A glutamate in a loop of the target, an (S)-ureidoglycine aminohydrolase cupin domain-containing protein, lies at the center of the site, where two heavy-chain loops of an antibody Fv meet it. All structures and binding outcomes here are computed estimates, untested by experiment.

Target sequence: MHSKSRLTIVFLCAGLLSPTIADNQNLKTVLPAKISKDDSTGMIFHREDMTATTHSDGHQTEDVTTMLSSDGKFSSGMYRSGKTRLEISRPYGVNEFMYFLSGSITLTSSDGSVMTVHAGEAVTIPKEWTGIFDTDGYEKIWVIHSSDE

Starting design: VH: DVQLQESGPSLVKPSQTLSLTCSVTGDSIKINALSWIRKFPGNRLEYMGFVTSNGYTYYNPSLKSRISITRDTSKNQYYLDLNSVTTEDTATYYCANLSNGYWGQGTLVTVSA VL: DIVLTQSPATLSVTPGNSVSLSCRASQSISNKLHWYQQKSHESPRLLIKYANQLQSGIPSRFSGSGSGTDFTLSINSVETEDFGMYFCQQRFDLPRTFGGGTKLEIK

Structure prediction before any mutation:
């Protein structure tokens, strides 16, 4: 595993834990990245750089990373997911802000508390979080901060 | 309309770096990412990678130690560097946006001593 | 990598007849398959997006069908301008991959 910050990658950026350090060190310029109104309607998933994945439980995800900082620790994009239930038994590993454009998620934390986040709402998941992520499907804007730890 | 055009040398010696430029012209609509594709003798097409307008890259694992894709947004230009070429890299090289069906005309690069 | 297998490799047809070209994926790619035409000395021309969405400016004699692993490009009443190479391309995963092509030639 080239990066320990992506233990929950099935969750957000399936197939993209982080850029390889060697390849991304050649990045010349990182410019501002806009998520436009049209992108927010789902047109972003028609981009050349979109990645789709069929996961082992059969659900499908589509992923577009709109920005990755030159040090690889800050990123943003859009993601959509079909129905899935993920058990996060080890710390989440990154701090993630999620703003839901459609669908919903239910988070059951390890202390038993339950929260449902609906379209038009946001949640921030801290890197130490453990619990269950359950959904019938969603689309989100996301921001991830990855620390060295 | 968006037009793509490849430019660069048509002959490269083994062990050298193949360097190509893709120039994007036409409508003010900007592409979000540009891909490089090559077509070998015998009509086999290989996807090489992309760079996004804000600098994020993907490289085909088959090439990842040798390939670099960059861009200059102020010039609307995209660049391909392929290091340590061999005769097996002889191909017609295209820049493209596959999602919208935009392709350059292609440029034949021959790798020969 | 997702392998796309096109068949037949060569298809000879008399103008006016109809043909079907096959593309089979090594795993499900949903509808994320594009069809291209490439004539000699030309760049590829996008015919169909997402298995069945005919592109603007492409004659209505072209159509696409299929989902999952099996895809078909159909040309109703082939015209002399249709001869050339046809290939499929998947956009489901990276790297993008292409089929080996079908050469459509005059009988």
């Amino acid at each position: 595993m080239h990066s320990k910050s992506r233990l929950t990658i099935v969750f957000l950026c399936a197939g993209l834990l982080s850029p390889t350090i060697a390849d991304n060190q050649n990045l010349k310029t990182v410019l501002p990245a806009k998520i436009s109104k049209d992108d927010s309607t789902g047109m972003i998933f028609h981009r050349e750089d979109m990645t789709a994945t069929t996961h082992s439980d059969g659900h499908q995800t589509e992923d577009v990373t709109t920005m990755l900082s030159s040090d690889g620790k800050f990123s943003s994009g859009m993601y959509r997911s079909g129905k899935t239930r993920l058990e996060i038994s080890r710390p989440y590993g990154v701090n993630e802000f999620m703003y839901f454009l459609s669908g919903s998620i239910t988070l059951t934390s390890s202390d038993g508390s339950v929260m449902t986040v609906h379209a038009g709402e946001a949640v921030t998941i801290p890197k130490e979080w453990t619990g269950i992520f359950d959904t019938d499907g969603y689309e989100k804007i996301w921001v991830i901060h990855s620390s060295d730890e | 309309d968006v037009q793509l055009q490849e430019s660069g040398p048509s002959l490269v010696k083994p062990s050298q770096t193949l360097s190509l430029t893709c120039s994007v012209t036409g409508d003010s609509i900007k592409i979000n990412a540009l891909s490089w594709i090559r077509k070998f003798p015998g009509n086999r097409l290989e996807y090489m990678g992309f760079v996004t307008s804000n600098g994020y890259t993907y490289y085909n694992p088959s090439l990842k130690s040798r390939i670099s894709i960059t861009r200059d947004t102020s010039k609307n230009q995209y660049y391909l560097d392929l290091n340590s070429v061999t005769t097996e890299d002889t191909a017609t090289y295209y820049c493209a946006n596959l999602s919208n069906g935009y392709w350059g005309q292609g440029t034949l690069v021959t790798v020969s001593a | 990598d997702i392998v796309l297998t096109q068949s037949p490799a060569t298809l000879s047809v008399t103008p006016g007849n109809s043909v079907s070209l096959s593309c089979r994926a090594s795993q499900s790619i949903s509808n994320k398959l594009h069809w291209y035409q490439q004539k000699s000395h030309e760049s590829p021309r996008l015919l169909i997006k997402y298995a069945n969405q005919l592109q603007s400016g492409i004659p209505s004699r072209f159509s696409g069908s299929g989902s999952g692993t099996d895809f078909t490009l159909s040309i109703n009443s082939v015209e002399t301008e249709d001869f050339g190479m046809y290939f499929c391309q998947q956009r489901f995963d990276l790297p993008r991959t292409f089929g080996g092509g079908t050469k459509l030639e005059i009988k």

Numbering runs sequentially along each chain, without an antibody scheme. Binder residues are marked VH or VL, and unmarked residues, such as that glutamate, Glu48, belong to the target. Each candidate is compared with its parent, the best design so far.

## Candidate 1

VL Arg91Ser and VL Arg96Lys alter CDR-L3. VL Arg91 rests against His46 and hydrogen-bonds to the backbone of His46 and Arg47, while VL Arg96 bonds to the backbone of Glu48 and Met50. Against the parent, this candidate loses heavily on predicted affinity. No reliable complex emerges, possibly because the shorter side chains cannot maintain those bonds.

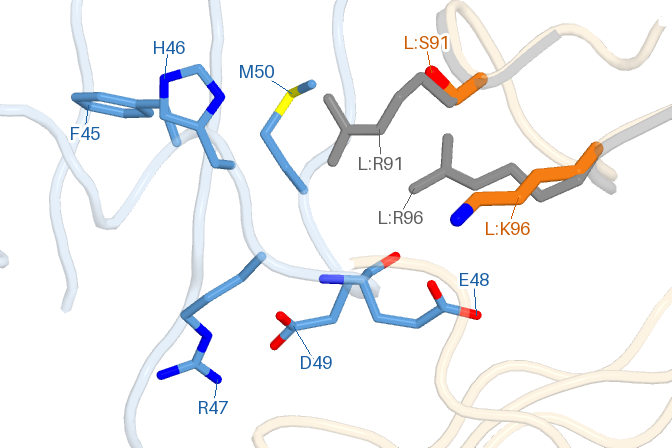
VL Arg91Ser and VL Arg96Lys are overlaid on the parent's pose, with old side chains gray, new ones orange and target residues Phe45 to Met50 blue. Throughout, dashed lines are the polar contacts of just the one model drawn; the discussion ignores those that don't recur across predictions.

## Candidate 2

VL Tyr50Arg replaces a CDR-L2 ring that contacts and hydrogen-bonds to His46. VL Phe92Trp enlarges a CDR-L3 residue that lies against Ala52 and Thr53 and shares a backbone hydrogen bond with Ala52. If both are introduced, the predicted verdict for binding is severe impairment. The binder cannot be placed with confidence, so neither mutation can be singled out.

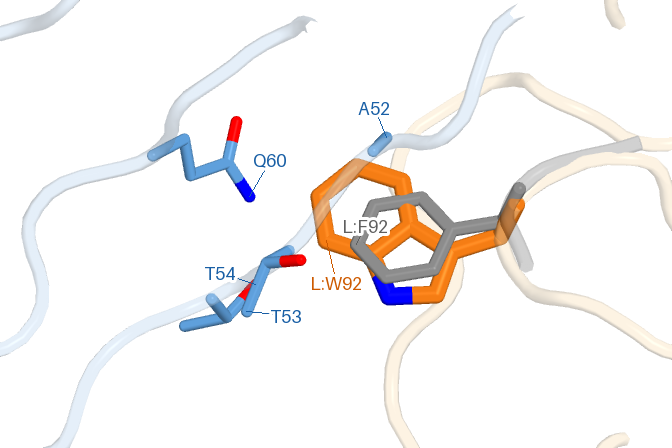
VL Phe92Trp is overlaid on the parent's pose beside Ala52, Thr53, Thr54 and Gln60.

## Candidate 3

VH Phe50Leu trims a CDR-H2 contact with Asp49, and VL Phe92Tyr adds a hydroxyl to the ring beside Ala52 and Thr53. With both in place, modeled binding is far weaker than for the parent. The pose is too uncertain for contacts to explain the loss.

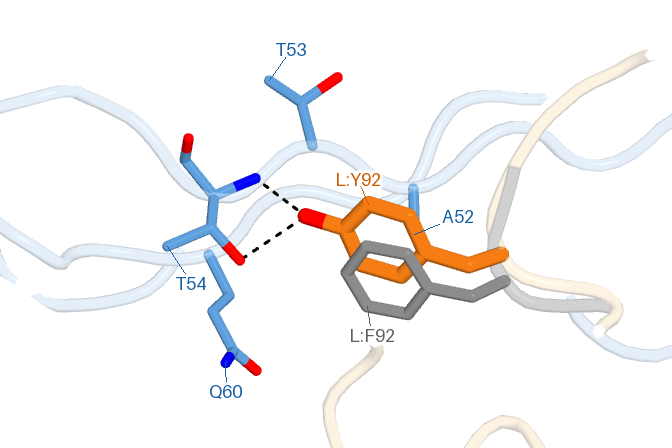
VL Phe92Tyr is shown with Ala52, Thr53, Thr54 and Gln60.

## Candidate 4

VH Thr52Arg lengthens another CDR-H2 residue touching Asp49, again alongside VL Phe92Tyr at Ala52 and Thr53. As a variant of the parent, this is predicted to be a much weaker binder. No dependable pose supports the salt bridge that arginine might make with Asp49. Crowding is possible, although the repeated loss also casts suspicion on the tyrosine.

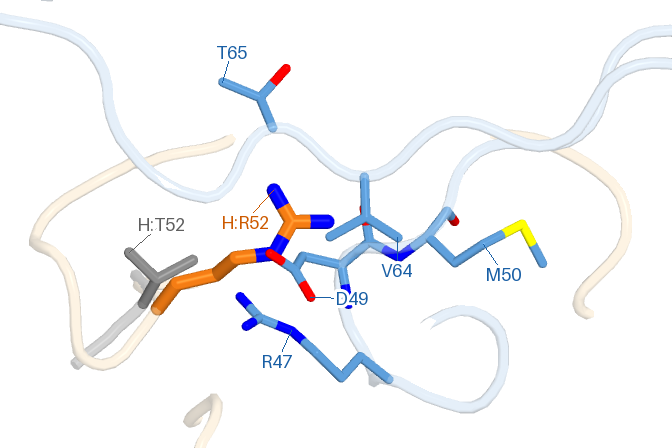
VH Thr52Arg is overlaid on the parent's pose near Arg47, Asp49, Met50, Val64 and Thr65.

## Candidate 5

VH Tyr56Leu removes a CDR-H2 ring resting on Leu68, and VL Arg91Lys changes the donor to the His46 and Arg47 backbone. The pair can be regarded as an upgrade to predicted binding, and it becomes the parent. The leucine contacts Thr65 as well as Leu68, while the lysine keeps the backbone bonds without leaning on His46. A smaller residue may fit better at VH 56, but either mutation could be responsible.

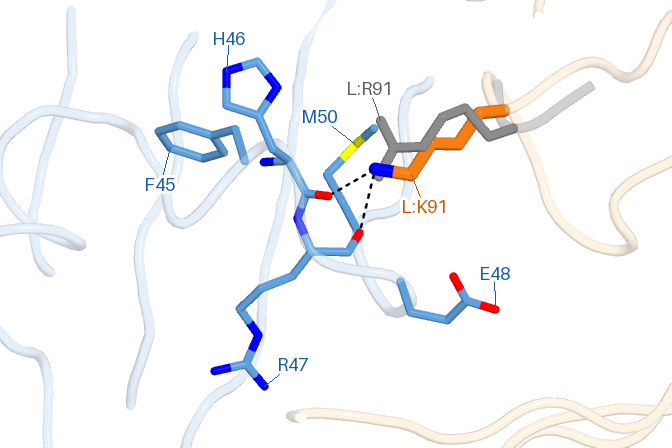
VL Arg91Lys is shown with Phe45, His46, Arg47, Glu48 and Met50.

## Candidate 6

VH Thr57Leu changes a CDR-H2 residue that grazes Ile21 and Asn24, and VL Arg96Lys changes the donor to the Glu48 and Met50 backbone. Against the parent, the candidate loses by a wide margin on computed affinity. Its pose is unresolved. Both candidates carrying VL Lys96 fare poorly, suggesting that an amine cannot replace arginine's broad guanidinium group here.

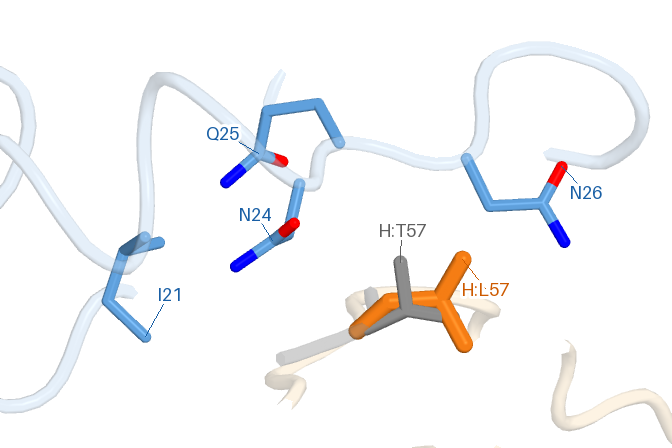
VH Thr57Leu appears beside Ile21, Asn24, Gln25 and Asn26.

## Candidate 7

VH Leu56Tyr restores the ring at Thr65 and Leu68. VL Lys32Tyr replaces a CDR-L1 lysine that touches Met50 and Ala52 and forms a salt bridge with Glu62. If both are introduced, the expected result is impaired binding. VH Tyr56 adds a contact with Leu17, while VL Tyr32 keeps Met50, loses Ala52 and hydrogen-bonds to Glu62. Losing the charge pair plausibly hurts, though the reversion may too.

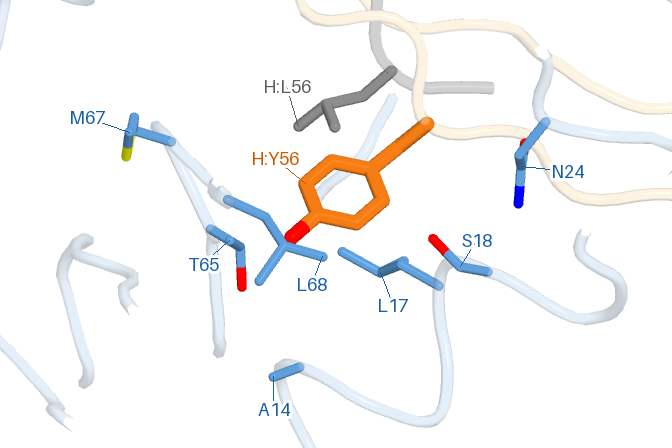
VH Leu56Tyr is shown among target residues including Leu17, Thr65, Met67 and Leu68.

## Candidate 8

VH Asn32Trp enlarges a CDR-H1 residue lying against Arg47, and VL Ser30Leu alters a CDR-L1 residue that just reaches Gln60. With these in place, predicted binding is much weaker than for the parent. No trustworthy pose results; bulky hydrophobic groups may suit these polar neighbors poorly.

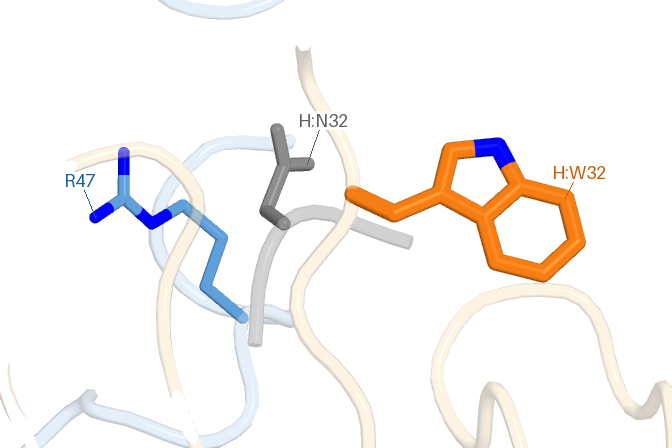
VH Asn32Trp appears next to Arg47.

## Candidate 9

VH Tyr59Leu replaces a CDR-H2 ring touching Thr20, and VL Arg96Leu replaces the arginine bonded to the Glu48 and Met50 backbone. This variant of the parent is computed to be a far weaker binder. Its contacts are uncertain, but a leucine side chain cannot donate hydrogen bonds, which fits a need for arginine at VL 96.

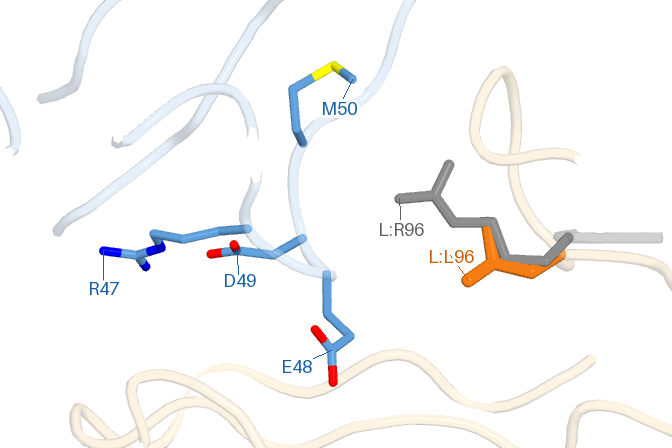
VL Arg96Leu is shown with Arg47, Glu48, Asp49 and Met50.

## Candidate 10

VH Ala33Val enlarges a CDR-H1 contact with Glu48, and VL Ser28Ala trims a CDR-L1 residue brushing Thr54 and Gln60. The pair is best viewed as roughly neutral for predicted binding and is not carried forward. The valine spans Arg47, Glu48 and Asp49, while the alanine makes no lasting contact. Packing is gained at Glu48, Leu31 and Thr51, but VH Leu56 leaves Leu68, and Glu48 loses hydrogen bonds from VH Ser35 and the VH Leu98 backbone. These changes appear to cancel.

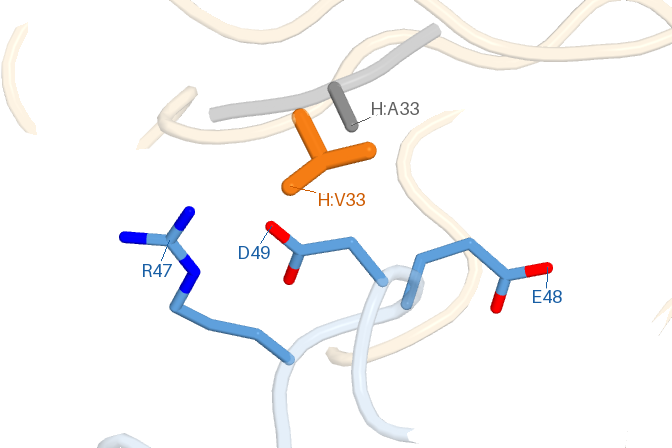
VH Ala33Val appears beside Arg47, Glu48 and Asp49.

## Candidate 11

VH Phe50Lys puts a charge in place of the ring touching Asp49. VH Ser99His replaces a CDR-H3 serine that hydrogen-bonds to Glu48 and the His46 backbone. Against the parent, this candidate loses badly on predicted affinity. No convincing pose is found. Histidine may crowd the Glu48 network, or lysine may be costly to bury.

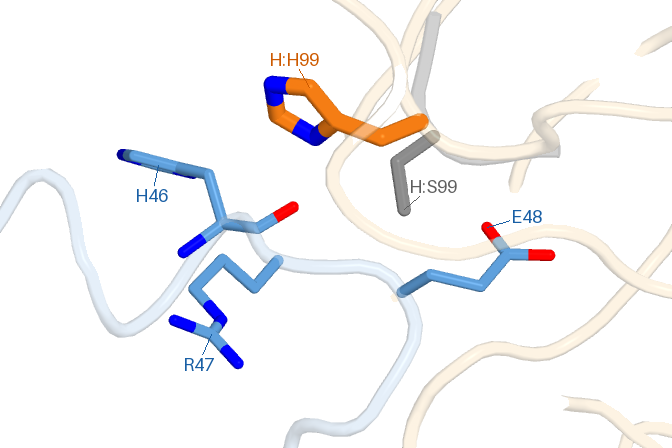
VH Ser99His is overlaid on the parent's pose with His46, Arg47 and Glu48.

## Candidate 12

VH Ser35Ile replaces a CDR-H1 hydroxyl bonded to Glu48, and VL Ser30Thr modifies a glancing contact with Gln60. If both are introduced, the modeled verdict for binding is impairment. The threonine still only skims Gln60, and the isoleucine meets Glu48 without a hydrogen bond. Glu48 gains a bond from VH Tyr47 but loses the VH Leu98 backbone bond and its VH Ala33 contact. A bulky nonpolar group probably disturbs the carboxylate's surroundings.

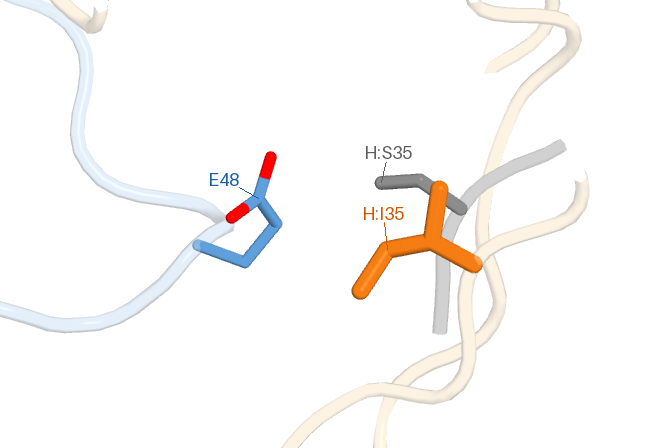
VH Ser35Ile is shown with Glu48.

## Candidate 13

VH Phe50Leu again replaces the ring on Asp49, now with VL Gln55Glu at a CDR-L2 position lacking steady target contact. With both in place, predicted binding is stronger than for the parent, and both are kept. The leucine reaches Glu48 as well as Asp49, VL Leu94 gains Thr51, and VL Glu55 stays uninvolved. Improved packing is plausible, although a longer-range charge effect is not excluded. The result also points to VL Phe92Tyr as the likelier liability in candidate 3.

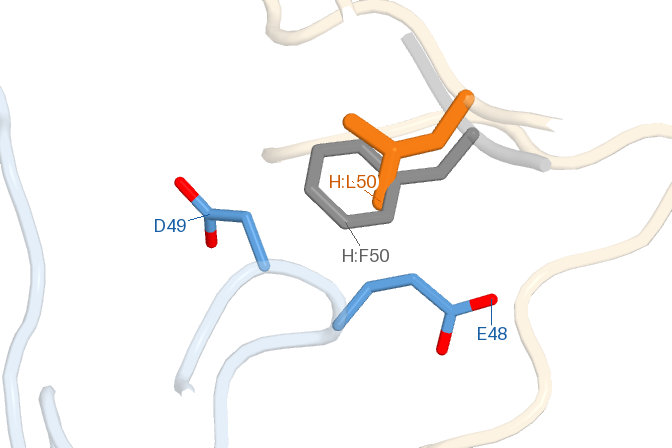
VH Phe50Leu appears beside Glu48 and Asp49.

## Candidate 14

In CDR-H2, VH Ser53Leu changes a residue with no consistent target contact, and VH Leu56Asn changes the one against Thr65 and Leu68. This variant of the parent is predicted to be a stronger binder, and both mutations are retained. The asparagine still contacts Leu68 and now hydrogen-bonds to its backbone. The leucine only grazes Leu31, but neighboring VH Asn54 gains packing and a backbone-to-backbone bond there. The added bonds probably anchor the loop, though neither mutation is tested alone.

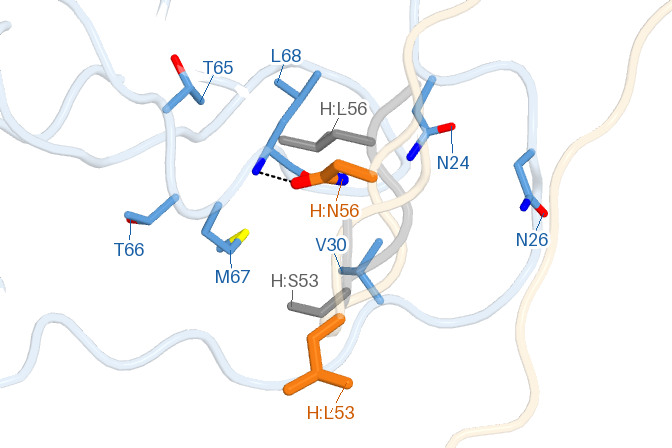
VH Leu56Asn and VH Ser53Leu are shown with target residues including Val30, Thr65, Thr66 and Leu68.

## Design and site preferences

Candidate 14 is the best design overall: VH: DVQLQESGPSLVKPSQTLSLTCSVTGDSIKINALSWIRKFPGNRLEYMGLVTLNGNTYYNPSLKSRISITRDTSKNQYYLDLNSVTTEDTATYYCANLSNGYWGQGTLVTVSA VL: DIVLTQSPATLSVTPGNSVSLSCRASQSISNKLHWYQQKSHESPRLLIKYANQLESGIPSRFSGSGSGTDFTLSINSVETEDFGMYFCQQKFDLPRTFGGGTKLEIK

It carries VH Phe50Leu, VH Ser53Leu, VH Tyr56Asn, VL Gln55Glu and VL Arg91Lys. Its predicted binding is far better than that of the start, with moderate confidence in the modeled interface.

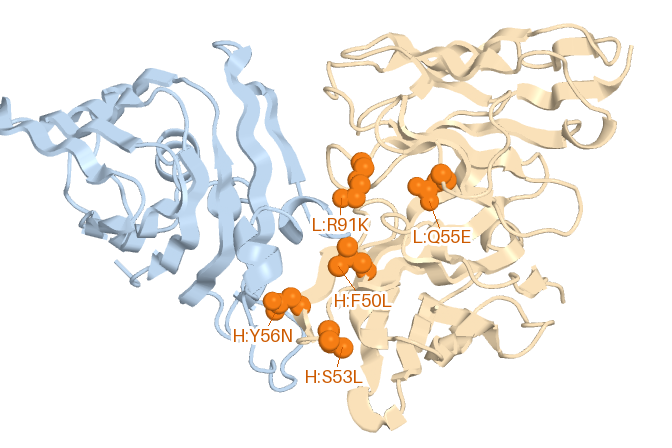
The final complex is shown with the target pale blue, the binder pale orange and side chains differing from the start as orange spheres.

The predictions favor a binder that holds the His46 to Met50 stretch through hydrogen bonds. Serines at VH 35 and VH 99 join the VH Leu98 backbone around Glu48, while arginine at VL 96 and lysine or arginine at VL 91 engage the target backbone. Around this core, the favored arrangement has VL Tyr50 on His46, VL Phe92 on Ala52 to Thr54, and VL Lys32 paired with Glu62. VH Leu50 covers Glu48 and Asp49, and asparagines at VH 54 and VH 56 bond to the backbone of Leu31, Thr66 and Leu68.

Because mutations come in pairs, individual liabilities remain inferences. The predictions nonetheless disfavor replacing VL Arg96, giving up the Glu62 salt bridge, enlarging VL Phe92, or placing bulky side chains at VH 32, 35, 52 or 99.